Substitutions at a minibinder interface with a bacterial DUF4399 protein

A surface that mixes charged and nonpolar groups poses a double problem: a binder must cover the hydrocarbon while giving partners to the polar groups it shields from water. The site on this DUF4399 domain-containing protein is such a surface, with leucine and valine lying among carboxylates, an arginine and a glutamine. Both structures and outcomes here are computational predictions, judged at the interface, and none is measured.

Target sequence: MFMRRIILVASLGSISLASCGGEERGRTPASMSAGEHSGPPQVLIVEPADGDTVVGPAVTVRLQAHGLAIVPAGDTTPNSGHHHLFLDRDITPAGTPIPTEPGHIVHLGTGGDTYTFDSVAPGPHRLIAVVGDAVHVPLNPWVVDTVHFVVRAP

The starting design, a helical minibinder of 63 residues: QRYTLAQLEEAFERFMEALGQGGQSAFLRWLRRELGEERAREYEPLFVLLFRRWRRERRAAAQ

Predicted starting complex, target first:
């Protein structure tokens, strides 16, 4: 008896030779890597996923960026920046440094891409990720991503 | 673990069918466990973007 495990693969048409032994050694999917070296800057909130329900009170955020380098604050390398997070806050005005607000507005100034909010209340939340320059001013044009999620008590 | 892209896309589809909106985070946790953090990280942008497309299409259909 055959198990049915196929379907979407045939409709997407992305099966062509992306799967050989070399694939395990770090090759990225060709269709999604088309903009890695020449594409516009982008940031993605990988976790929490948009529409997620997460068990609180701690919420771990994982980010990925492409089309630019993520570097520590103060580094003026062209085409680079560092992550900033807004939990339940609006992005501050363009052209001004992003402030800090414990539990809500944070700078990943070491050049990290992971952060944990320790005490997030149950209920709906919005998270915005913004790449800012060496002095914490949002890049222009904006490199931003937004997700909504829900926290429930353990 | 060794997976083709087609097998990973099939797995993603099964998570989405079973869990709907919760399917992405469950799939990414599974992916990190199966491939390890470093290898999984290379695929994560693809599946985040596929999930975002899936959500947009469902919202458009519900309007």
């Amino acid at each position: 008896m055959f198990m049915r495990r196929i379907i979407l693969v045939a409709s997407l048409g992305s099966i062509s030779l992306a799967s050989c032994g070399g694939e395990e050694r770090g090759r990225t999917p060709a269709s999604m890597s088309a903009g890695e070296h020449s594409g516009p800057p982008q940031v993605l909130i990988v976790e929490p996923a948009d529409g997620d329900t997460v068990v609180g009170p701690a919420v771990t955020v994982r980010l990925q960026a492409h089309g630019l380098a993520i570097v520590p604050a103060g580094d003026t390398t062209p085409n680079s920046g560092h992550h900033h997070l807004f939990l339940d806050r609006d992005i501050t005005p363009a052209g001004t440094p992003i402030p800090t607000e414990p539990g809500h507005i944070v700078h990943l100034g070491t050049g990290g891409d992971t952060y944990t909010f320790d005490s997030v209340a149950p209920g709906p939340h919005r998270l915005i990720a913004v790449v800012g320059d060496a002095v914490h001013v949002p890049l222009n044009p904006w490199v931003v991503d937004t997700v909504h999620f829900v926290v429930r008590a353990p | 673990q060794r997976y083709t892209l087609a097998q990973l896309e099939e797995a993603f589809e099964r998570f989405m069918e079973a869990l709907g909106q919760g399917g992405q985070s469950a799939f990414l946790r599974w992916l990190r466990r199966e491939l390890g953090e470093e290898r999984a990280r290379e695929y994560e942008p693809l599946f985040v973007l596929l999930f975002r497309r899936w959500r947009r299409e469902r919202r458009a259909a519900a309007q």

From its third helix, the binder lays Val48 and Leu49 against the target's Val46 and Leu44, while its Arg41, Arg52 and Arg55 pair with the target's Asp113, Asp145 and Asp50. From the second helix, Arg32 pairs with target Glu47. Each candidate is made from, and compared with, the working design, the best so far.

For the Arg41→Tyr + Leu46→Tyr candidate, predicted affinity improves. Binder position 41 gives up its salt bridge to target Asp113, keeps its backbone hydrogen bond to target Gln64, and now also rests against that glutamine. Position 46 moves from target Pro29 to Met32 as the pose shifts. Broad rings may cover these neutral side chains well, though neither substitution can be credited alone. Both enter the working design.

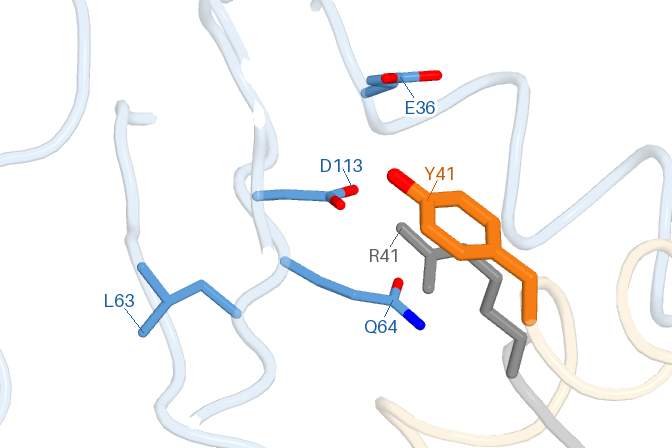
Arg41→Tyr near target Glu36, Leu63, Gln64 and Asp113, with the old side chain gray, the new one orange and target residues blue. These views use one predicted model apiece and draw its polar contacts as dashes; some don't hold up in repeat predictions, and the text doesn't count them.

Glu9→Trp reads as a large loss for predicted binding. In the binder's first helix, a hydrogen bond to target Ser11 gives way to contact with target Ile7. The binder shifts, and its Tyr46 and Leu49 leave target Met32 and Leu44. The indole may gain its nonpolar contact at the expense of the third helix's fit.

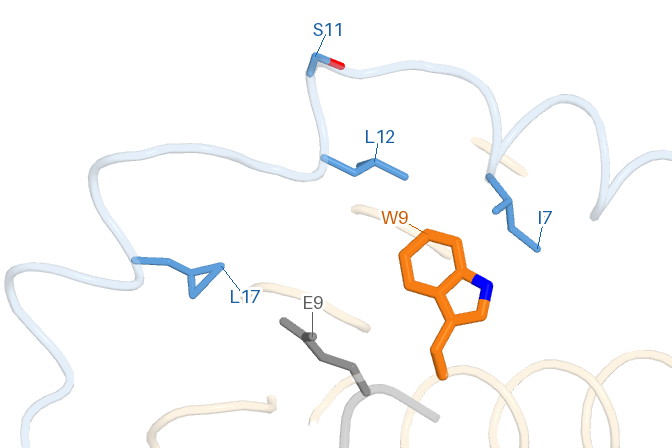
Glu9→Trp with target Ile7, Ser11, Leu12 and Leu17.

With Arg55→Gly in place, the binder is predicted to fall far short of the working design. The arginine lies against target Asp50 and forms a salt bridge with it, whereas glycine makes no lasting contact. Removing the charge partner is a likely cause, and glycine's flexibility may also loosen the helix.

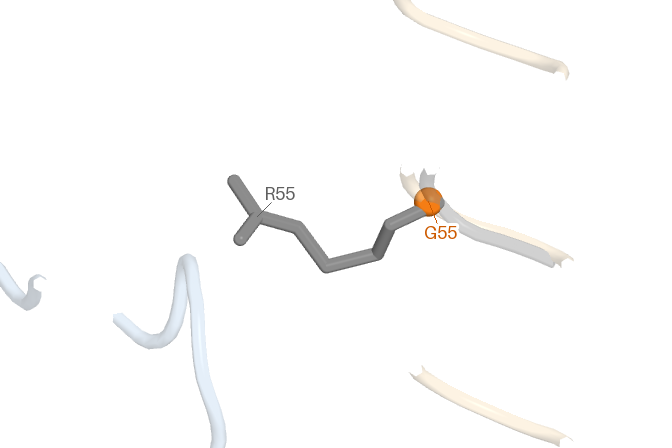
Arg55→Gly, with the old binder laid onto the new pose and no target residue close enough to draw.

The Arg58→His candidate's modelled grip is about the same as before. The binder's arginine only grazes target Phe2, and histidine has no regular partner, so little appears to be at stake. The working design keeps Arg58.

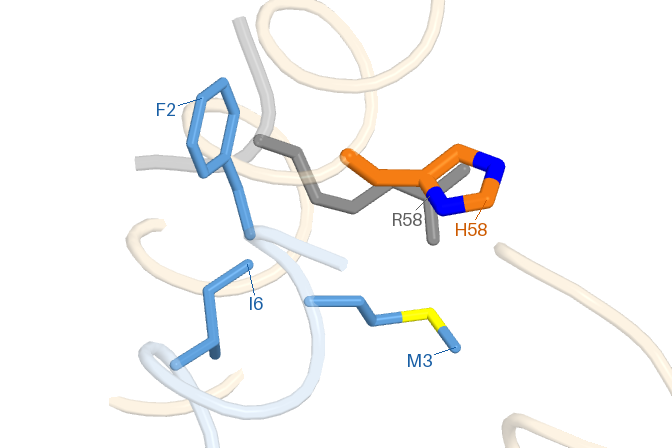
Arg58→His with target Phe2, Met3 and Ile6.

Predicted affinity for Leu5→Val + Tyr41→Ile goes down sharply. Binder position 5 trades a glancing contact with target Thr28 for packing against Met32. Ile41 keeps the backbone hydrogen bond to target Gln64 but loses the ring's packing there, and in the shifted pose binder Gln21 loses its bond to the backbone of target Gly51. The missing ring is a plausible cause, although both substitutions also introduce β-branched residues, which favor helices less.

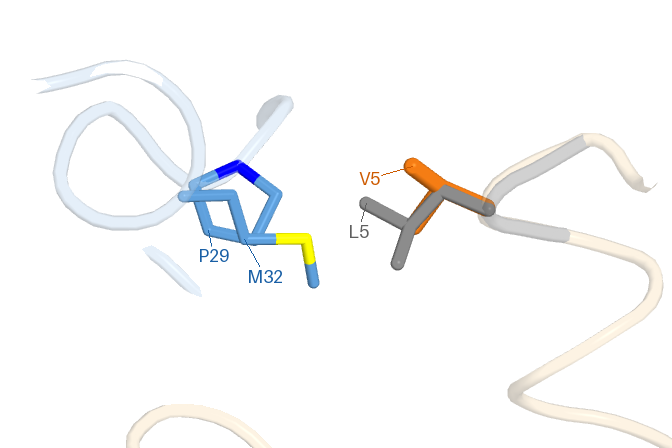
Leu5→Val near target Pro29 and Met32, with the old binder laid onto the new pose.

Glu13→Asp + Arg52→Glu greatly weakens predicted binding. The binder can no longer be placed reliably, so its new contacts are unknown. In the working design, Glu13 touches target Met3 and Ile7, while Arg52 bonds to the backbone of target Ile45 and pairs with Asp145. Glutamate at 52 would face that aspartate with a like charge, the more evident liability of the pair.

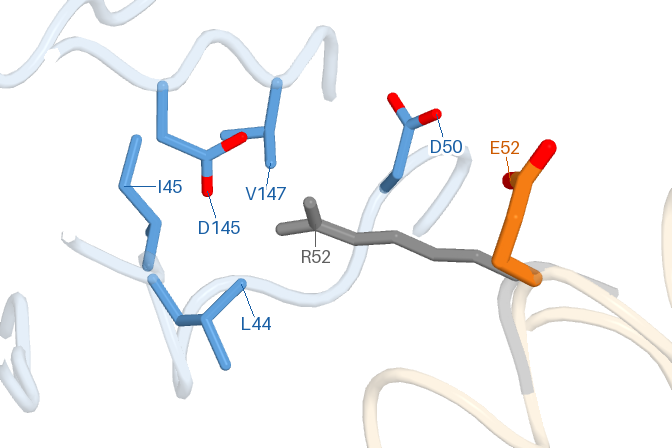
Arg52→Glu laid onto the earlier pose, with target Leu44, Ile45, Asp50, Asp145 and Val147.

For Ala6→Val + Arg32→Ser, computed affinity declines steeply. No dependable pose emerges. Binder Ala6 has no steady contact to lose, while Arg32 lies against target Arg62 despite their like charges. Serine would relieve that repulsion but also remove the packing and the reach toward target Glu47. Valine might separately disturb the first helix.

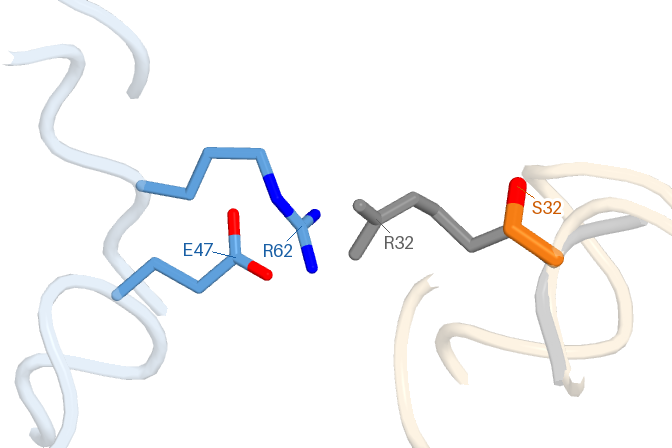
Arg32→Ser laid onto the earlier pose, with target Glu47 and Arg62.

Tyr41→Phe + Arg55→Trp amounts to a heavy loss for predicted binding. The binder's placement becomes uncertain. Phenylalanine keeps the ring that meets target Gln64 and drops only the hydroxyl, whereas tryptophan cannot form a salt bridge with target Asp50. That loss echoes the glycine candidate, so the result says little about the hydroxyl itself.

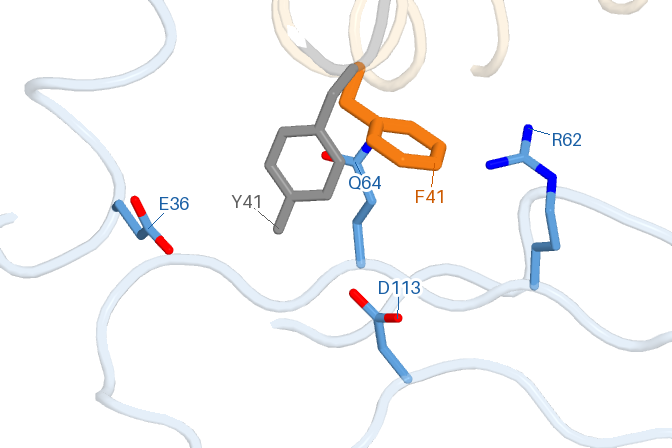
Tyr41→Phe laid onto the earlier pose, with target Glu36, Arg62, Gln64 and Asp113.

With Tyr41→Leu alone, the binder is expected to underperform the working design by a wide margin. Leucine merely brushes target Arg62 and Gln64, and both the packing and the backbone hydrogen bond at Gln64 disappear as the binder shifts. This isolates position 41 and suggests that hydrophobicity is not enough: tyrosine's flat shape, perhaps with its hydroxyl, suits this polar patch.

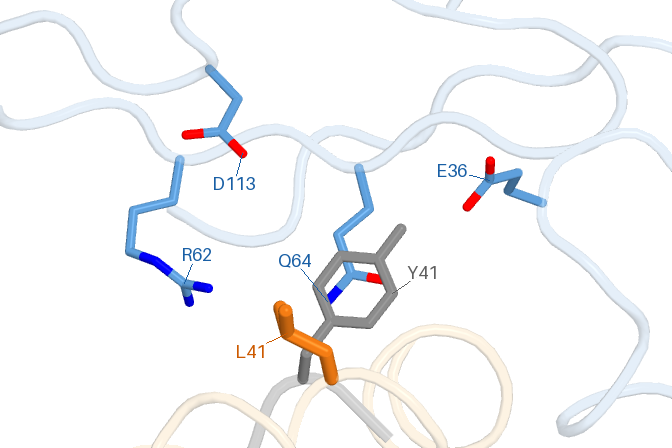
Tyr41→Leu with target Glu36, Arg62, Gln64 and Asp113.

The Phe51→Tyr candidate's predicted grip is tighter than before. The binder's phenylalanine rests against target Asp50. Tyrosine keeps that contact, extends it to Ala49 and forms a hydrogen bond to the backbone of Asp50. A loop leaves backbone polar groups exposed, and the added hydroxyl probably satisfies one that a bare ring cannot. The gain comes despite lost contacts with target Phe2 and Met3, and Tyr51 is carried forward.

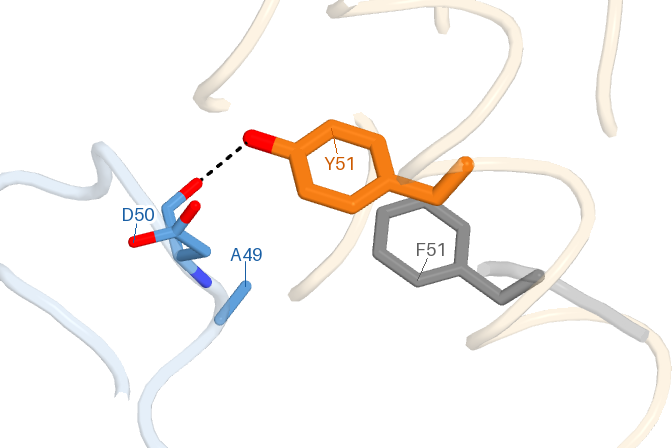
Phe51→Tyr with target Ala49 and Asp50.

Predicted affinity for Leu5→Trp + Val48→Leu goes down greatly. The model finds no convincing placement. Binder Leu5 has no steady partner at this stage, but Val48 sits directly on target Val46. A longer side chain could crowd that fit, although the bulky indole at 5 may equally be responsible.

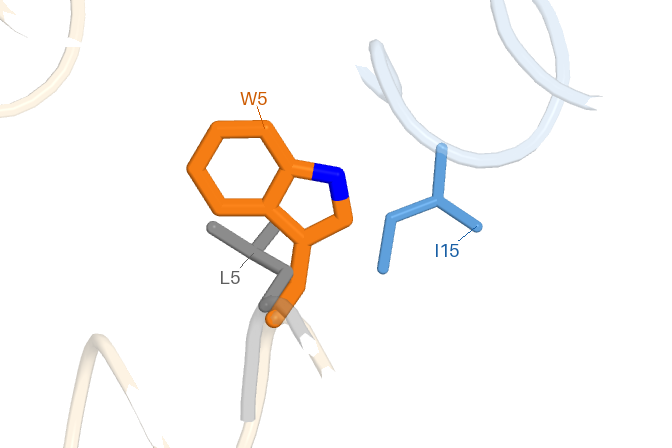
Leu5→Trp laid onto the earlier pose, with target Ile15.

Tyr43→Val leaves predicted binding essentially as it is. Neither side chain holds a steady contact with the target. In the shifted pose, binder Arg55 gains a hydrogen bond to the backbone of target Asp50 while binder Glu42 leaves target Pro29, with no clear net effect. Tyr43 stays.

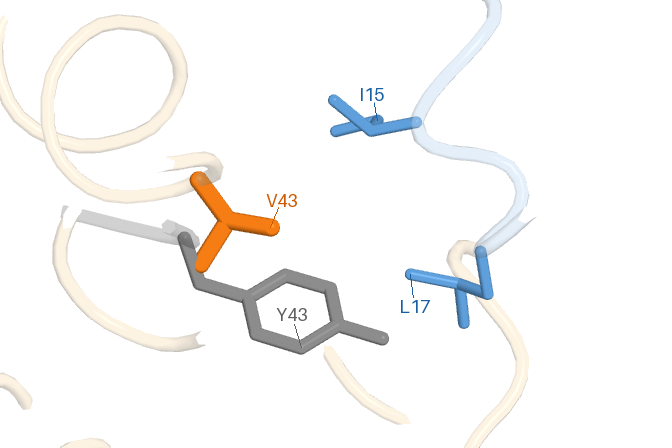
Tyr43→Val with target Ile15 and Leu17.

For Glu13→Arg + Glu44→Arg, predicted affinity declines markedly. Binder position 13 has no steady contact in either form. Arg44 preserves the glutamate's packing against target Val46 and its hydrogen bond to Gln64, but loses the salt bridge to Arg62, and binder Arg32 also leaves that residue. Another positive charge beside these two arginines is the likely difficulty, though it is not tested alone.

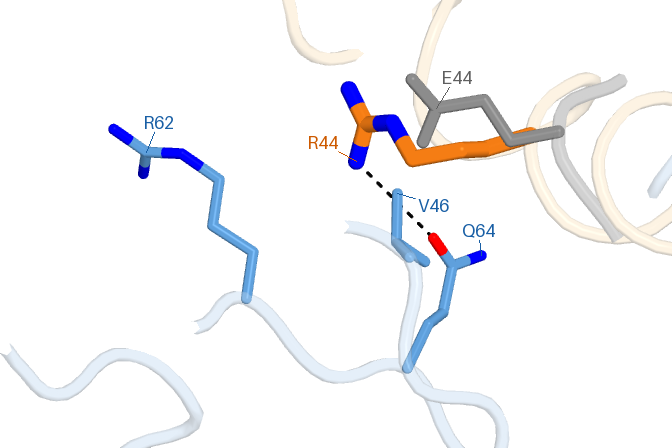
Glu44→Arg with target Val46, Arg62 and Gln64.

Glu13→Asp + Pro45→Ser registers as a gain for predicted binding. Binder position 13 again has no steady contact. Pro45 rests against target Gln64 and His66, whereas serine hydrogen-bonds to both and packs against Met32 and His66. Serine offers a hydroxyl and a backbone NH that proline lacks, and it may relax the helix. The binder adopts a different pose, however, and the gain cannot be assigned to serine alone. Both substitutions join the working design, and the tolerance of Asp13 casts further suspicion on the earlier Arg52→Glu.

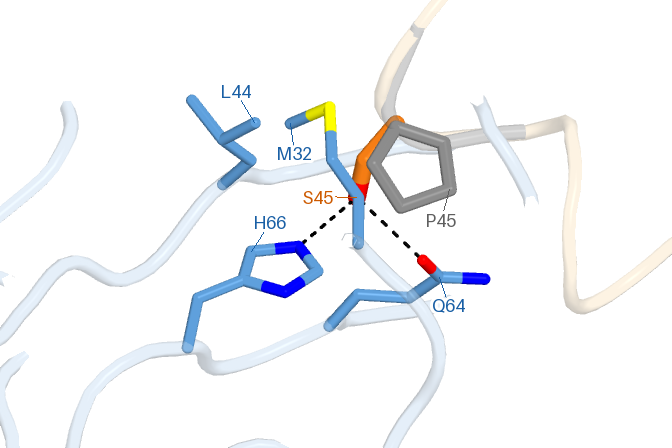
Pro45→Ser with target Met32, Leu44, Gln64 and His66, the old binder laid onto the new pose.

With Glu37→Asp + Arg52→Gln in place, the binder is predicted to trail the working design badly. Its pose is no longer well defined. Each substitution threatens a salt bridge: aspartate shortens the reach from binder position 37 to target Arg62, and glutamine removes the charge facing target Asp145. Either or both could account for the decline.

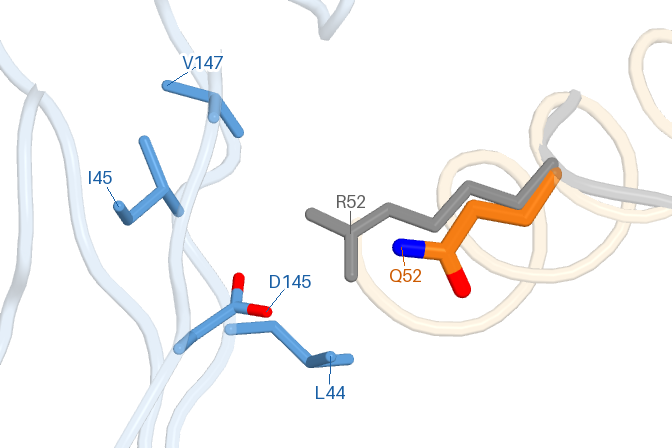
Arg52→Gln laid onto the earlier pose, with target Leu44, Ile45, Asp145 and Val147.

The Met16→Tyr candidate's computed grip is far looser than before. The pose shifts, but neither residue at this first-helix position steadily touches the target, so the contacts offer no explanation. An effect on the binder's own packing is possible.

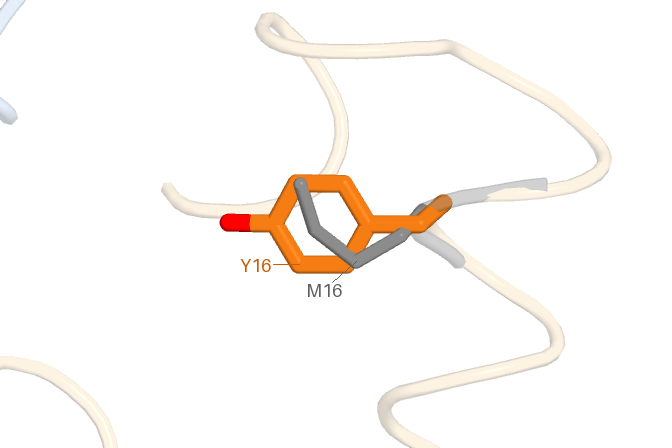
Met16→Tyr, with the old binder laid onto the new pose and no target residue near enough to draw.

Predicted affinity for Arg32→Trp + Arg55→Lys drops steeply. No trustworthy pose results. Tryptophan cannot keep binder Arg32's salt bridge to target Glu47. Lysine retains the charge at 55, but may not reproduce arginine's hold on both the side chain and the backbone of target Asp50. Their separate costs are unknown.

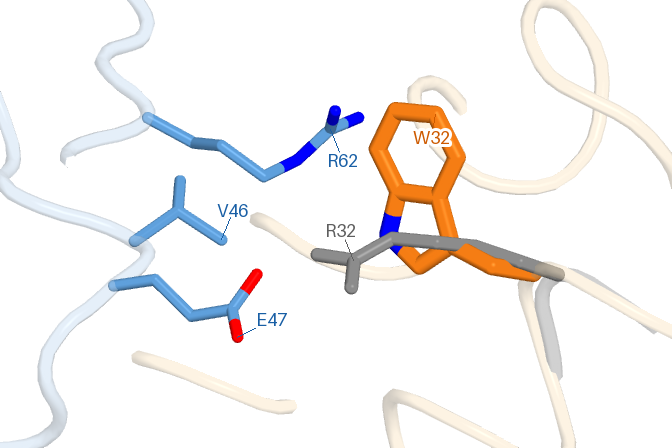
Arg32→Trp laid onto the earlier pose, with target Val46, Glu47 and Arg62.

Met16→Gln weakens predicted binding, though less severely than tyrosine does. Position 16 still has no steady target contact. As the pose shifts, binder Gly22 and Leu28 gain contacts with target Asp52 and Glu47, while binder Tyr41 loses a hydrogen bond to target Asp113. Both replacements are consistent with methionine's flexible, nonpolar chain supporting the binder's shape, although that remains an inference.

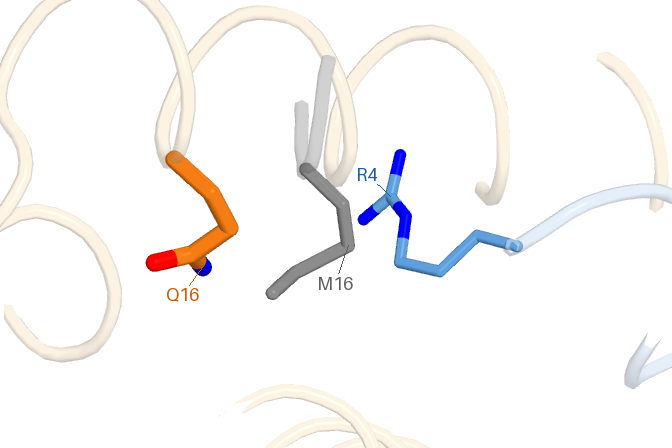
Met16→Gln with target Arg4.

The best design overall carries Glu13→Asp + Arg41→Tyr + Pro45→Ser + Leu46→Tyr + Phe51→Tyr. Its interface is modelled with confidence, and its predicted binding is far better than that of the starting design.

Final sequence: QRYTLAQLEEAFDRFMEALGQGGQSAFLRWLRRELGEERAYEYESYFVLLYRRWRRERRAAAQ

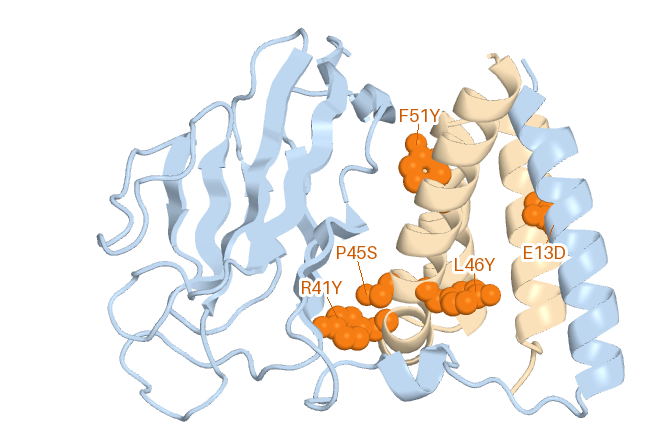
The whole final complex, with the target pale blue, the binder pale orange and the side chains that differ from the start as orange spheres.

On this target, the predictions favor an interface carried mainly by the binder's third helix, with compact nonpolar residues, Val48 and Leu49, covering target Val46, Leu44 and Met32. Around them they favor side chains that both pack and hydrogen-bond: the binder's Tyr41 at target Gln64 and Asp113, its Ser45 at Gln64 and His66, and its Tyr51 at the Ala49–Asp50 loop. Single substitutions support the two tyrosines, while the case for serine rests on a paired change.

The favored charges are complementary and long in reach. Binder Arg32, Arg52 and Arg55 face target Glu47, Asp145 and Asp50, and binder Glu37 and Glu44 lie toward target Arg62 and Gln64. Of these, only Arg55 is tested alone. The predictions discourage removing or reversing these charges, placing an aliphatic residue at 41 or tryptophan at 9, and replacing Met16 with tyrosine or glutamine, while positions 43 and 58 tolerate the substitutions tried.